Scientist: The target is the regulatory chain of bacterial aspartate carbamoyltransferase.

Target sequence: MTSANMLLIPKIENGIVIDHIPAGLGSEILHILSCHPELAGTPITFGLNYQSRRLGRKDLIKLQITDLPPRFLSHLSIIAPGVTVKCIKDFKVDRKIVLDPPEIIEGILTCPNPNCVTNFERHVKTSFHCMEKSPISFRCNFCERLFAVDELEPTLQPREPA

Starting binder: GEVVDLKPHIELLYDILRIFPGVQYIDPPLYDKNGKRLVIEILKTEYVDGKLKIELNVLDAETGEVVESQTIN

Folding the sequences together gives this model.
Amino acid sequence: MTSANMLLIPKIENGIVIDHIPAGLGSEILHILSCHPELAGTPITFGLNYQSRRLGRKDLIKLQITDLPPRFLSHLSIIAPGVTVKCIKDFKVDRKIVLDPPEIIEGILTCPNPNCVTNFERHVKTSFHCMEKSPISFRCNFCERLFAVDELEPTLQPREPA
Amino acid sequence: GEVVDLKPHIELLYDILRIFPGVQYIDPPLYDKNGKRLVIEILKTEYVDGKLKIELNVLDAETGEVVESQTIN
């Protein structure tokens, strides 16, 4: 017998659902969440390997919080484009966005070029321009080098630098 | 008889809870013998002698009723 009910766990009354996470990526998103101390103590449900029409299989994260920090959303949009963020009010979807990298990303990445001025000047915040979306690449607006997501992911800073 | 076998999921639980010990609910595909969907509720995590000790409930996913409680050490 086939039994595939992805919505049997308690529904959240008010909160955020991060949906359409490619299966296996959910733990990386959870790791990013753990780097944001304002989210510590937030009740989280972690659903794994749900059936998905779009992806075949997906992960899902429910958070009992009204809003996600903008820095976390920027972080997530870089590593998990195509993921859906749903805002739930009174057990209903109030708002839904599909994550896409912003055209310009400031202050959350470090340039992988060790000779970039942004790695020597404390007051200079990094700035990257999103160049292509298939595959996604980024140009540093200071040294003008191009980088792939996998070169930039290790440089993500979930908090402001000291 | 009614004990839910968590052995296939133990490493997954460790992986998740090492990353974020505050996770309260984990929904892997978990079913009882009759095909009823179950959910794991994390009650407490703590490190004991460098190993993660996990206290949990297994819940009926539809009703939220506790089916059983386990400790993983």
């Amino acid at each position: 017998m086939t039994s595939a009910n992805m919505l049997l766990i308690p529904k959240i009354e008010n909160g955020i659902v991060i949906d359409h996470i490619p299966a296996g990526l959910g733990s990386e998103i959870l790791h990013i969440l753990s780097c944001h101390p304002e989210l510590a103590g937030t009740p989280i449900t972690f659903g794994l390997n749900y059936q998905s029409r779009r992806l075949g299989r997906k992960d899902l994260i429910k958070l009992q919080i009204t809003d996600l920090p903008p820095r976390f959303l920027s972080h997530l949009s870089i590593i998990a484009p195509g993921v859906t963020v749903k805002c739930i009010k009174d057990f209903k979807v109030d708002r839904k966005i599909v994550l896409d990298p912003p055209e310009i990303i400031e202050g959350i990445l470090t340039c992988p070029n060790p000779n970039c001025v942004t790695n020597f000047e404390r007051h200079v915040k990094t700035s990257f321009h999103c160049m292509e979306k298939s595959p996604i690449s980024f140009r540093c607006n200071f040294c003008e080098r191009l980088f792939a997501v996998d070169e930039l992911e290790p440089t993500l800073q979930p908090r402001e630098p000291a | 008889g009614e004990v839910v076998d968590l052995k296939p999921h133990i490493e997954l639980l460790y992986d998740i809870l090492r990353i974020f010990p505050g996770v309260q609910y984990i929904d892997p595909p978990l079913y009882d013998k009759n095909g009823k969907r179950l959910v794991i509720e994390i009650l407490k995590t703590e490190y004991v002698d460098g190993k993660l000790k996990i206290e949990l409930n297994v819940l009926d996913a539809e009703t939220g009723e506790v089916v059983e409680s386990q400790t993983i050490n």

Colleague: All structures and binding effects here come from computed predictions, not laboratory measurements.

Scientist: Is Y25W/P28R/Y31K in the binder a neutral change as far as binding goes?

Colleague: No, it's predicted to be detrimental. The binder's Y25 makes backbone hydrogen bonds with target I44 and F46 and rests against T45. Further along that binder strand, P28 only grazes target L48, and Y31 has no lasting contact. The variant can't be placed reliably on the target, and no single mutation can be blamed. The starting design remains the parent, the best so far on which each trial builds.

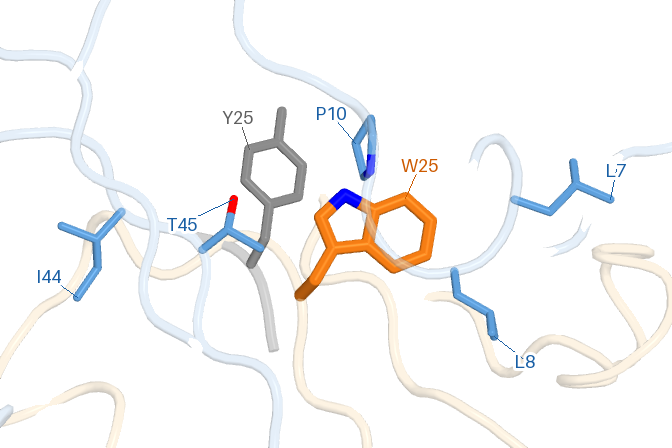
Y25W near target P10, I44 and T45, with the old side chain gray, the new one orange and target residues blue. Dashes in these pictures mark polar contacts in a single prediction; the text follows the consensus of the predictions, so the two can differ.

Scientist: Is the G35Y variant a stronger binder?

Colleague: No, it's predicted to bind about as well. Neither glycine nor tyrosine engages the target from this spot on the binder's second strand. Elsewhere, binder I16 trades target L48 for L30, and binder V23 picks up target I44, to no clear benefit. The parent stays.

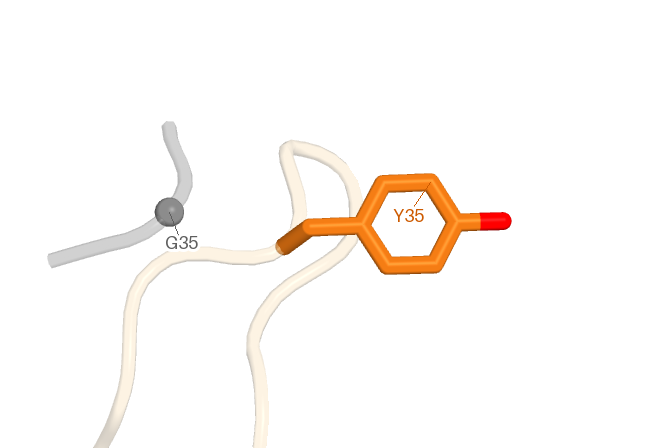
G35Y, with no target residue near enough to draw.

Scientist: Would Q24Y tighten or loosen the grip on the target?

Colleague: Loosen it, by the prediction. Binder Q24, in the loop before the first strand, leans on target P43 and bonds backbone to backbone with I44. With tyrosine, no dependable bound arrangement emerges. Tyrosine offers the same backbone groups, so its bulky ring may be the difficulty.

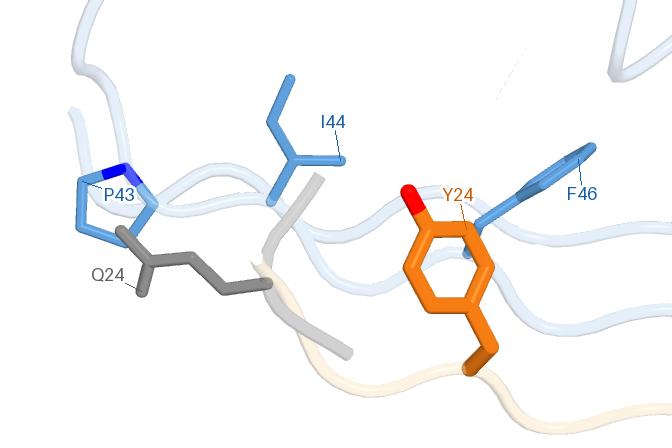
Q24Y overlaid on the parent's pose, beside target P43, I44 and F46.

Scientist: Does I19V/F20K/I26V leave binding unchanged?

Colleague: No, modelled binding suffers, and the binder's position becomes uncertain. In the parent, I19 on the helix meets target L30 and H31, while binder F20, just past the helix, nestles among target L30, L33, S34 and I44. Binder I26 skims target F46 and L48. Putting a charged lysine on that largely hydrophobic patch is a plausible cause, but both valines also remove nonpolar surface, and this trial can't separate the effects.

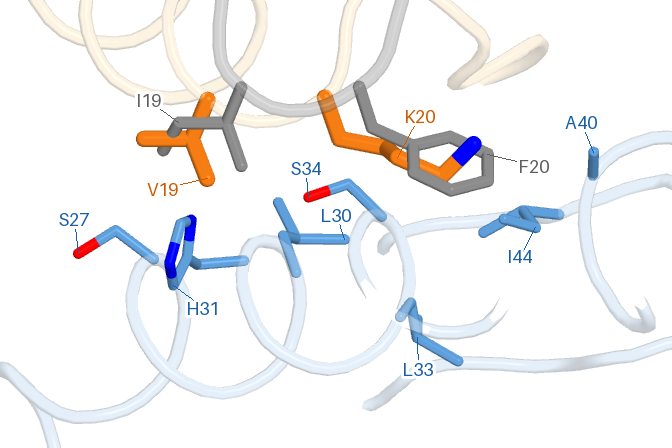
F20K and I19V with target L30, H31, L33, S34 and I44.

Scientist: Does Y25F/D27F/E62Y make a stronger binder?

Colleague: No, a weaker one is predicted, with no trustworthy placement. Binder Y25 and D27 pair with the target strand along I44, F46 and L48, and D27 also touches and hydrogen bonds to target Y50. The phenylalanines remove a hydroxyl at 25 and replace a small polar side chain with a large nonpolar one at 27. Binder E62, in a loop, has no regular partner on the target. I suspect position 27, though it isn't isolated here.

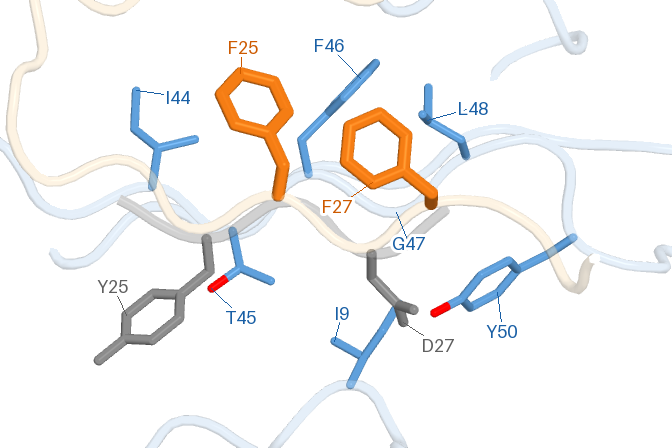
D27F and Y25F alongside target I44, T45, F46, L48 and Y50.

Scientist: Would Q24R/R37N/A61L firm up the hold or relax it?

Colleague: It's expected to relax it. In the parent, Q24 lies against target P43, R37 on the second strand brushes target L8 and Y50, and loop residue A61 sits on target I9. Larger side chains at 24 and 61 could crowd their neighbors, but the variant's complex is too uncertain to show that.

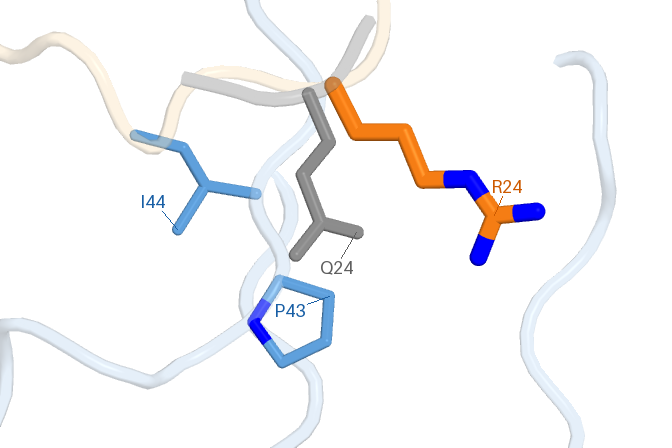
Q24R next to target P43 and I44.

Scientist: Is I26W neutral for binding?

Colleague: No, it's computed to be harmful. Binder I26, on the first strand, only just reaches target F46 and L48. A larger hydrophobic group could in principle close the gap, yet tryptophan leaves no convincing bound structure. Its broad, rigid ring may be the wrong shape beside the paired strands.

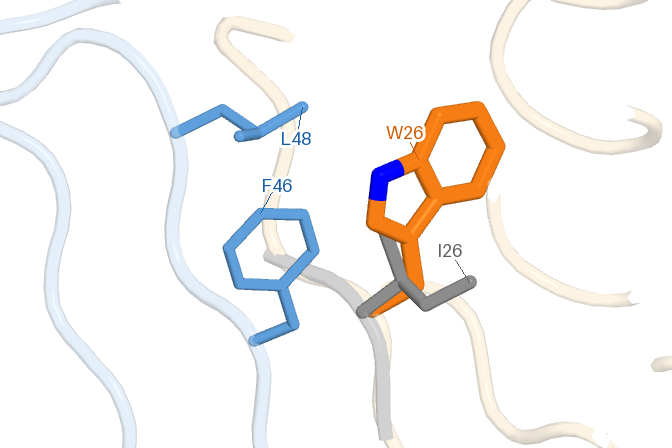
I26W with target F46 and L48.

Scientist: Does the P29M variant bind more strongly?

Colleague: Yes, it's predicted to be stronger, and it becomes the parent. Proline at this first-strand position touches target N49, whereas methionine lies against target Y50. Binder V23 also gains contact with target I44. A flexible, sulfur-containing side chain suits an aromatic ring, and replacing proline frees a backbone NH, which generally favors strand pairing. Either could contribute.

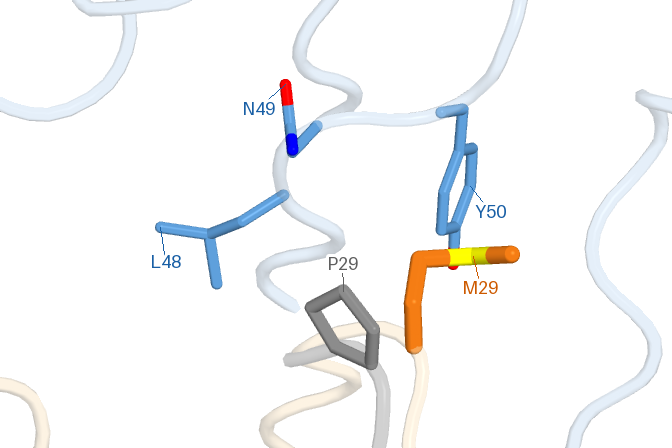
P29M beside target L48, N49 and Y50.

Scientist: Would V23D tighten or loosen this parent's grip?

Colleague: Loosen it greatly, the prediction says. The binder's loop residue V23 sits against target I44, and with aspartate there is no reliable fit. The likely cost is pushing a carboxylate, which needs water or polar partners, against a hydrophobic surface.

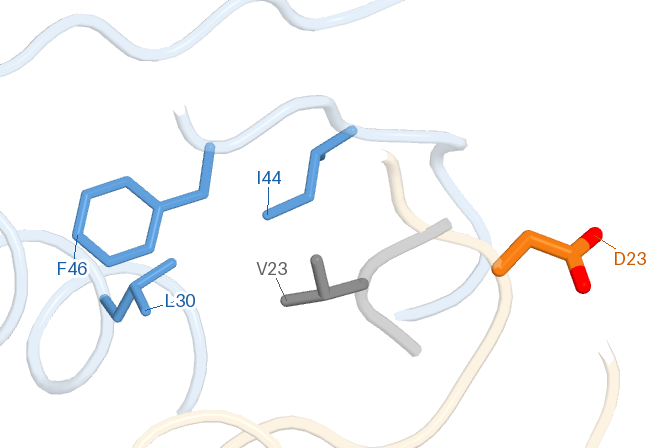
V23D overlaid on the parent's pose, near target L30, I44 and F46.

Scientist: Is I26T/D27N/G64I a neutral change?

Colleague: No, it's predicted to be highly detrimental, leaving the binding arrangement unresolved. Threonine makes binder position 26 more polar beside target F46 and L48. Asparagine removes the charge of binder D27, which in this parent contacts target M6 as well as Y50. Isoleucine adds bulk at a loop glycine that grazes target I9. Any of these could matter.

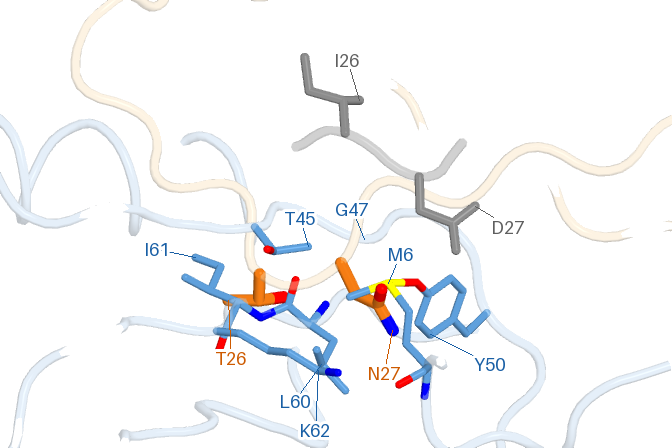
D27N and I26T overlaid on the parent's pose, with target M6, T45, G47, Y50 and K62.

Scientist: Is the D27S variant a stronger binder?

Colleague: No, it's modelled as weaker. Serine keeps the backbone bonds to target F46 and L48, along with the hydrogen bond and packing at Y50. However, it no longer rests on target M6, and binder M29 comes away from target Y50. Preserving the hydrogen bonds is apparently not enough when the packing around them changes.

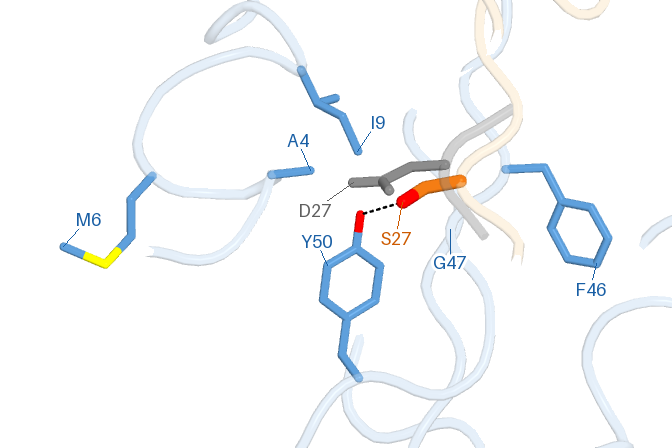
D27S among target M6, I9, F46, G47 and Y50.

Scientist: Would I19H make the grip tighter or looser?

Colleague: Looser, as computed. Isoleucine on the binder helix contacts L30 and H31 of the target helix, while histidine holds no consistent contact. The more polar ring seems a poor substitute for a branched hydrocarbon against leucine.

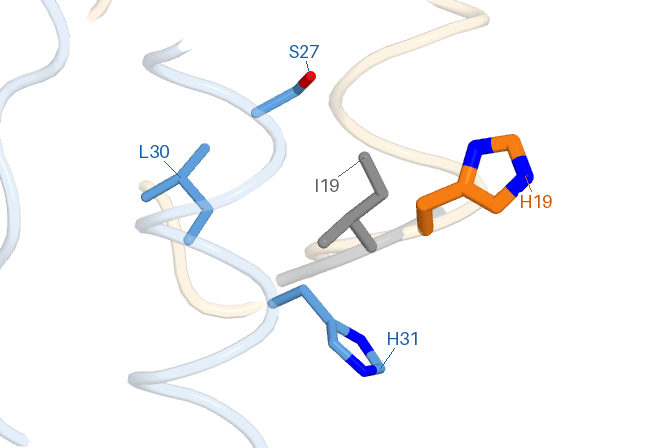
I19H near target S27, L30 and H31.

Scientist: Is D27E neutral as far as binding goes?

Colleague: No, predicted binding declines. Glutamate retains the charge, the strand pairing and the interactions with target Y50, and binder M29 adds a contact with target N49. As with serine, though, the packing against target M6 goes. Together these trials suggest that aspartate's particular size and shape matter here, beyond its charge.

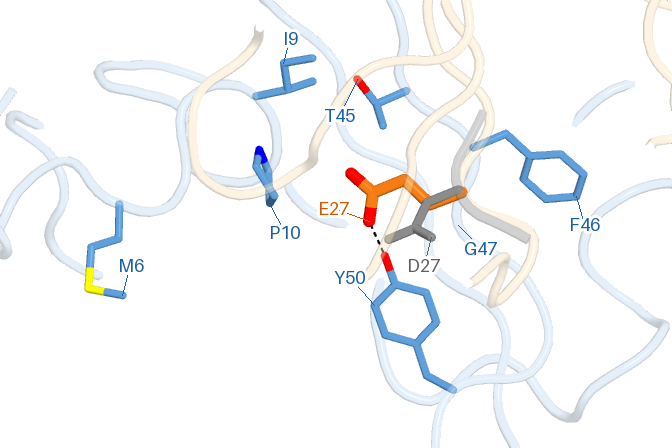
D27E with target M6, I9, F46 and Y50.

Scientist: Is I10T/P28K/E41R a stronger binder?

Colleague: Yes, far stronger in the prediction, so these mutations join P29M in the parent. On the binder's first strand, P28 only grazes target L48, but K28 lies along both L48 and N49. On its second strand, E41 has no lasting contact, while R41 hydrogen bonds to the backbone of target M6. Position 10 on the binder helix has no steady contact either way.

The whole binder also shifts. Its F20 gains target H31, its G22 forms a backbone bond with target I44, and its I26 settles onto target F46. Meanwhile, binder L12 and I16 leave target L48, and binder I19 leaves target L30. Removing the proline may let the strand pair more fully, and arginine's reach may secure the far side, but the credit belongs to the set.

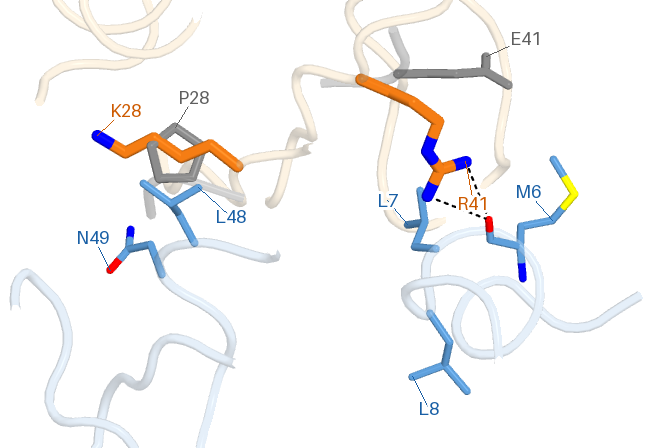
E41R and P28K with target M6, L7, L8, L48 and N49, the earlier binder overlaid on the new pose.

Scientist: Would A61T tighten or loosen the hold?

Colleague: Neither, likely, going by the prediction. Alanine in this binder loop now just skims target L7, and threonine makes fuller contact with it. That peripheral addition seems to count for little, so it isn't kept.

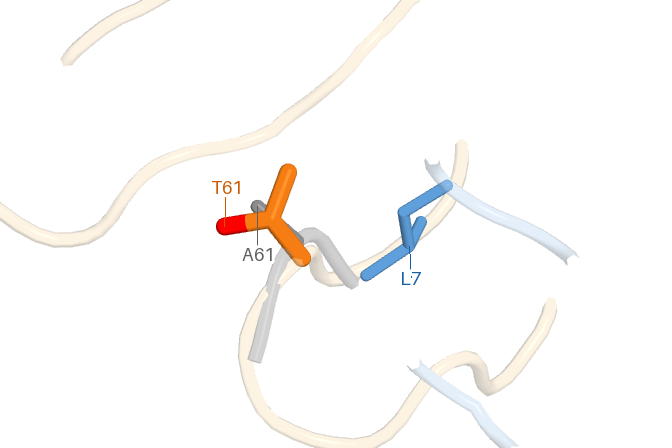
A61T beside target L7.

Scientist: Is L59R a neutral mutation?

Colleague: Yes, it's predicted to be neutral, and the parent stays. Leucine on the binder's third strand doesn't regularly meet the target, whereas arginine reaches target L7, presumably with its long aliphatic stem. Again, touching L7 brings no evident gain.

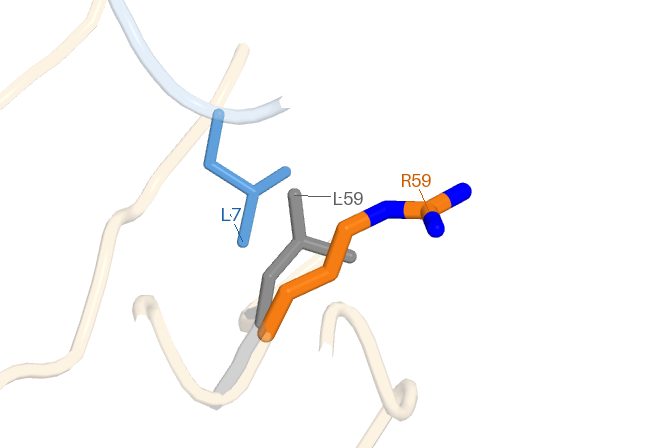
L59R beside target L7.

Scientist: Does F20L give a stronger binder?

Colleague: No, a much weaker one is expected. Binder F20 now contacts target L30, H31 and S34. Leucine keeps L30 and S34 and adds L33 and F46, but gives up H31. Binder V23 also loses target L30, and binder I26 loses target L48. The flat aromatic ring may seat the neighboring hydrophobic residues in a way leucine can't.

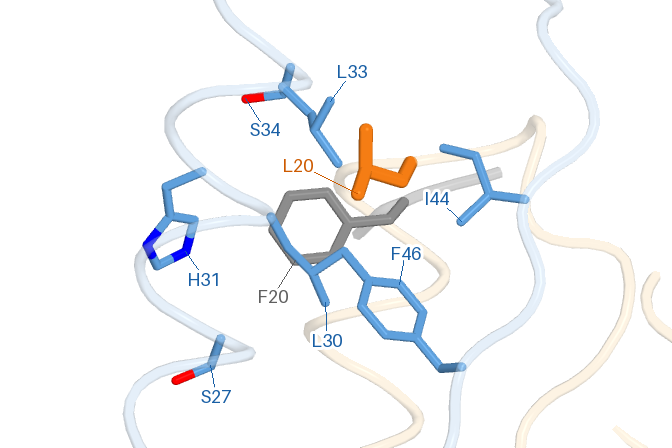
F20L among target L30, H31, L33, S34 and F46.

Scientist: Would I26K strengthen or slacken the grip?

Colleague: Slacken it severely, according to the prediction, with no credible bound position. Binder I26 now rests on target F46 and L48, where lysine's charge would probably be costly to bury. Considering tryptophan too, this site seems to prefer a hydrophobic side chain of isoleucine's size.

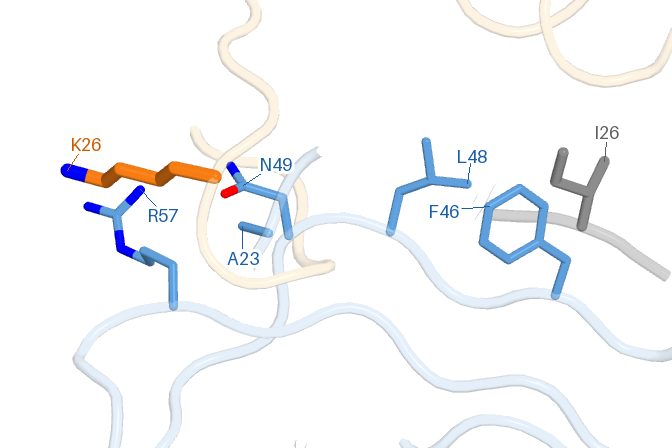
I26K overlaid on the parent's pose, near target F46, L48, N49 and R57.

Scientist: Is Y25F/D27E/D60L neutral for binding?

Colleague: No, it's computed to be very detrimental, although the backbone bonds at 25 and 27 survive. Binder F25 keeps target P10 and T45 but lacks tyrosine's contact with I9, which binder E27 now touches. On the third strand, D60L removes a glancing contact with target L7. Losses also spread along the first strand: binder I26 leaves target L48, binder K28 leaves target N49, and binder Y31 loses its hydrogen bond to the N49 backbone. D27E is a suspect, given its effect alone in an earlier parent, but its share here is unknown.

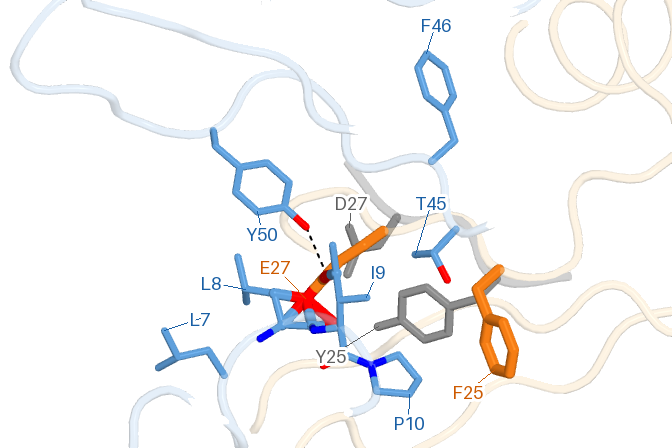
D27E and Y25F with target I9, P10, T45, F46 and Y50.

Scientist: Which design comes out best overall?

Colleague: The one carrying I10T/P28K/P29M/E41R. It's predicted to bind far better than the starting design, and its interface is modelled with confidence.

Final binder: GEVVDLKPHTELLYDILRIFPGVQYIDKMLYDKNGKRLVIRILKTEYVDGKLKIELNVLDAETGEVVESQTIN

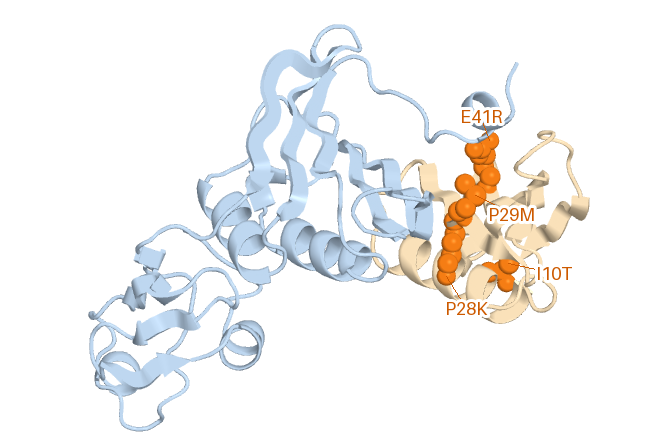
The whole final complex, with the target pale blue, the binder pale orange and side chains that differ from the start as orange spheres.

Scientist: What does this target want from a binder?

Colleague: The predictions favor a loop and strand, binder G22 through M29, that pair with the target backbone from I44 to L48. Along that stretch they favor glutamine at 24 against target P43, tyrosine at 25 over target I9, P10 and T45, isoleucine at 26 on target F46 and L48, and aspartate at 27 beside target Y50. The best design replaces the prolines at 28 and 29 with long, flexible side chains lying along target L48, N49 and Y50. Its Y31 extends the interface to target N49, Q51 and R57, and its R41 bonds to the backbone of target M6. Of the retained mutations, only P29M has support on its own.

Beside the strand, they favor hydrophobic cover, with an aromatic binder F20 on target L30, H31 and S34, binder V23 on target L30 and I44, and binder I16 on target F46. They argue against charge at binder positions 23 and 26, large rings at 24 and 26, leucine at 20 and even conservative replacements at 27, as well as histidine at 19, at least before the binder shifts. Extra contact with target L7 earns little predicted binding, so the priority is the paired strand and the close hydrophobic fit next to it.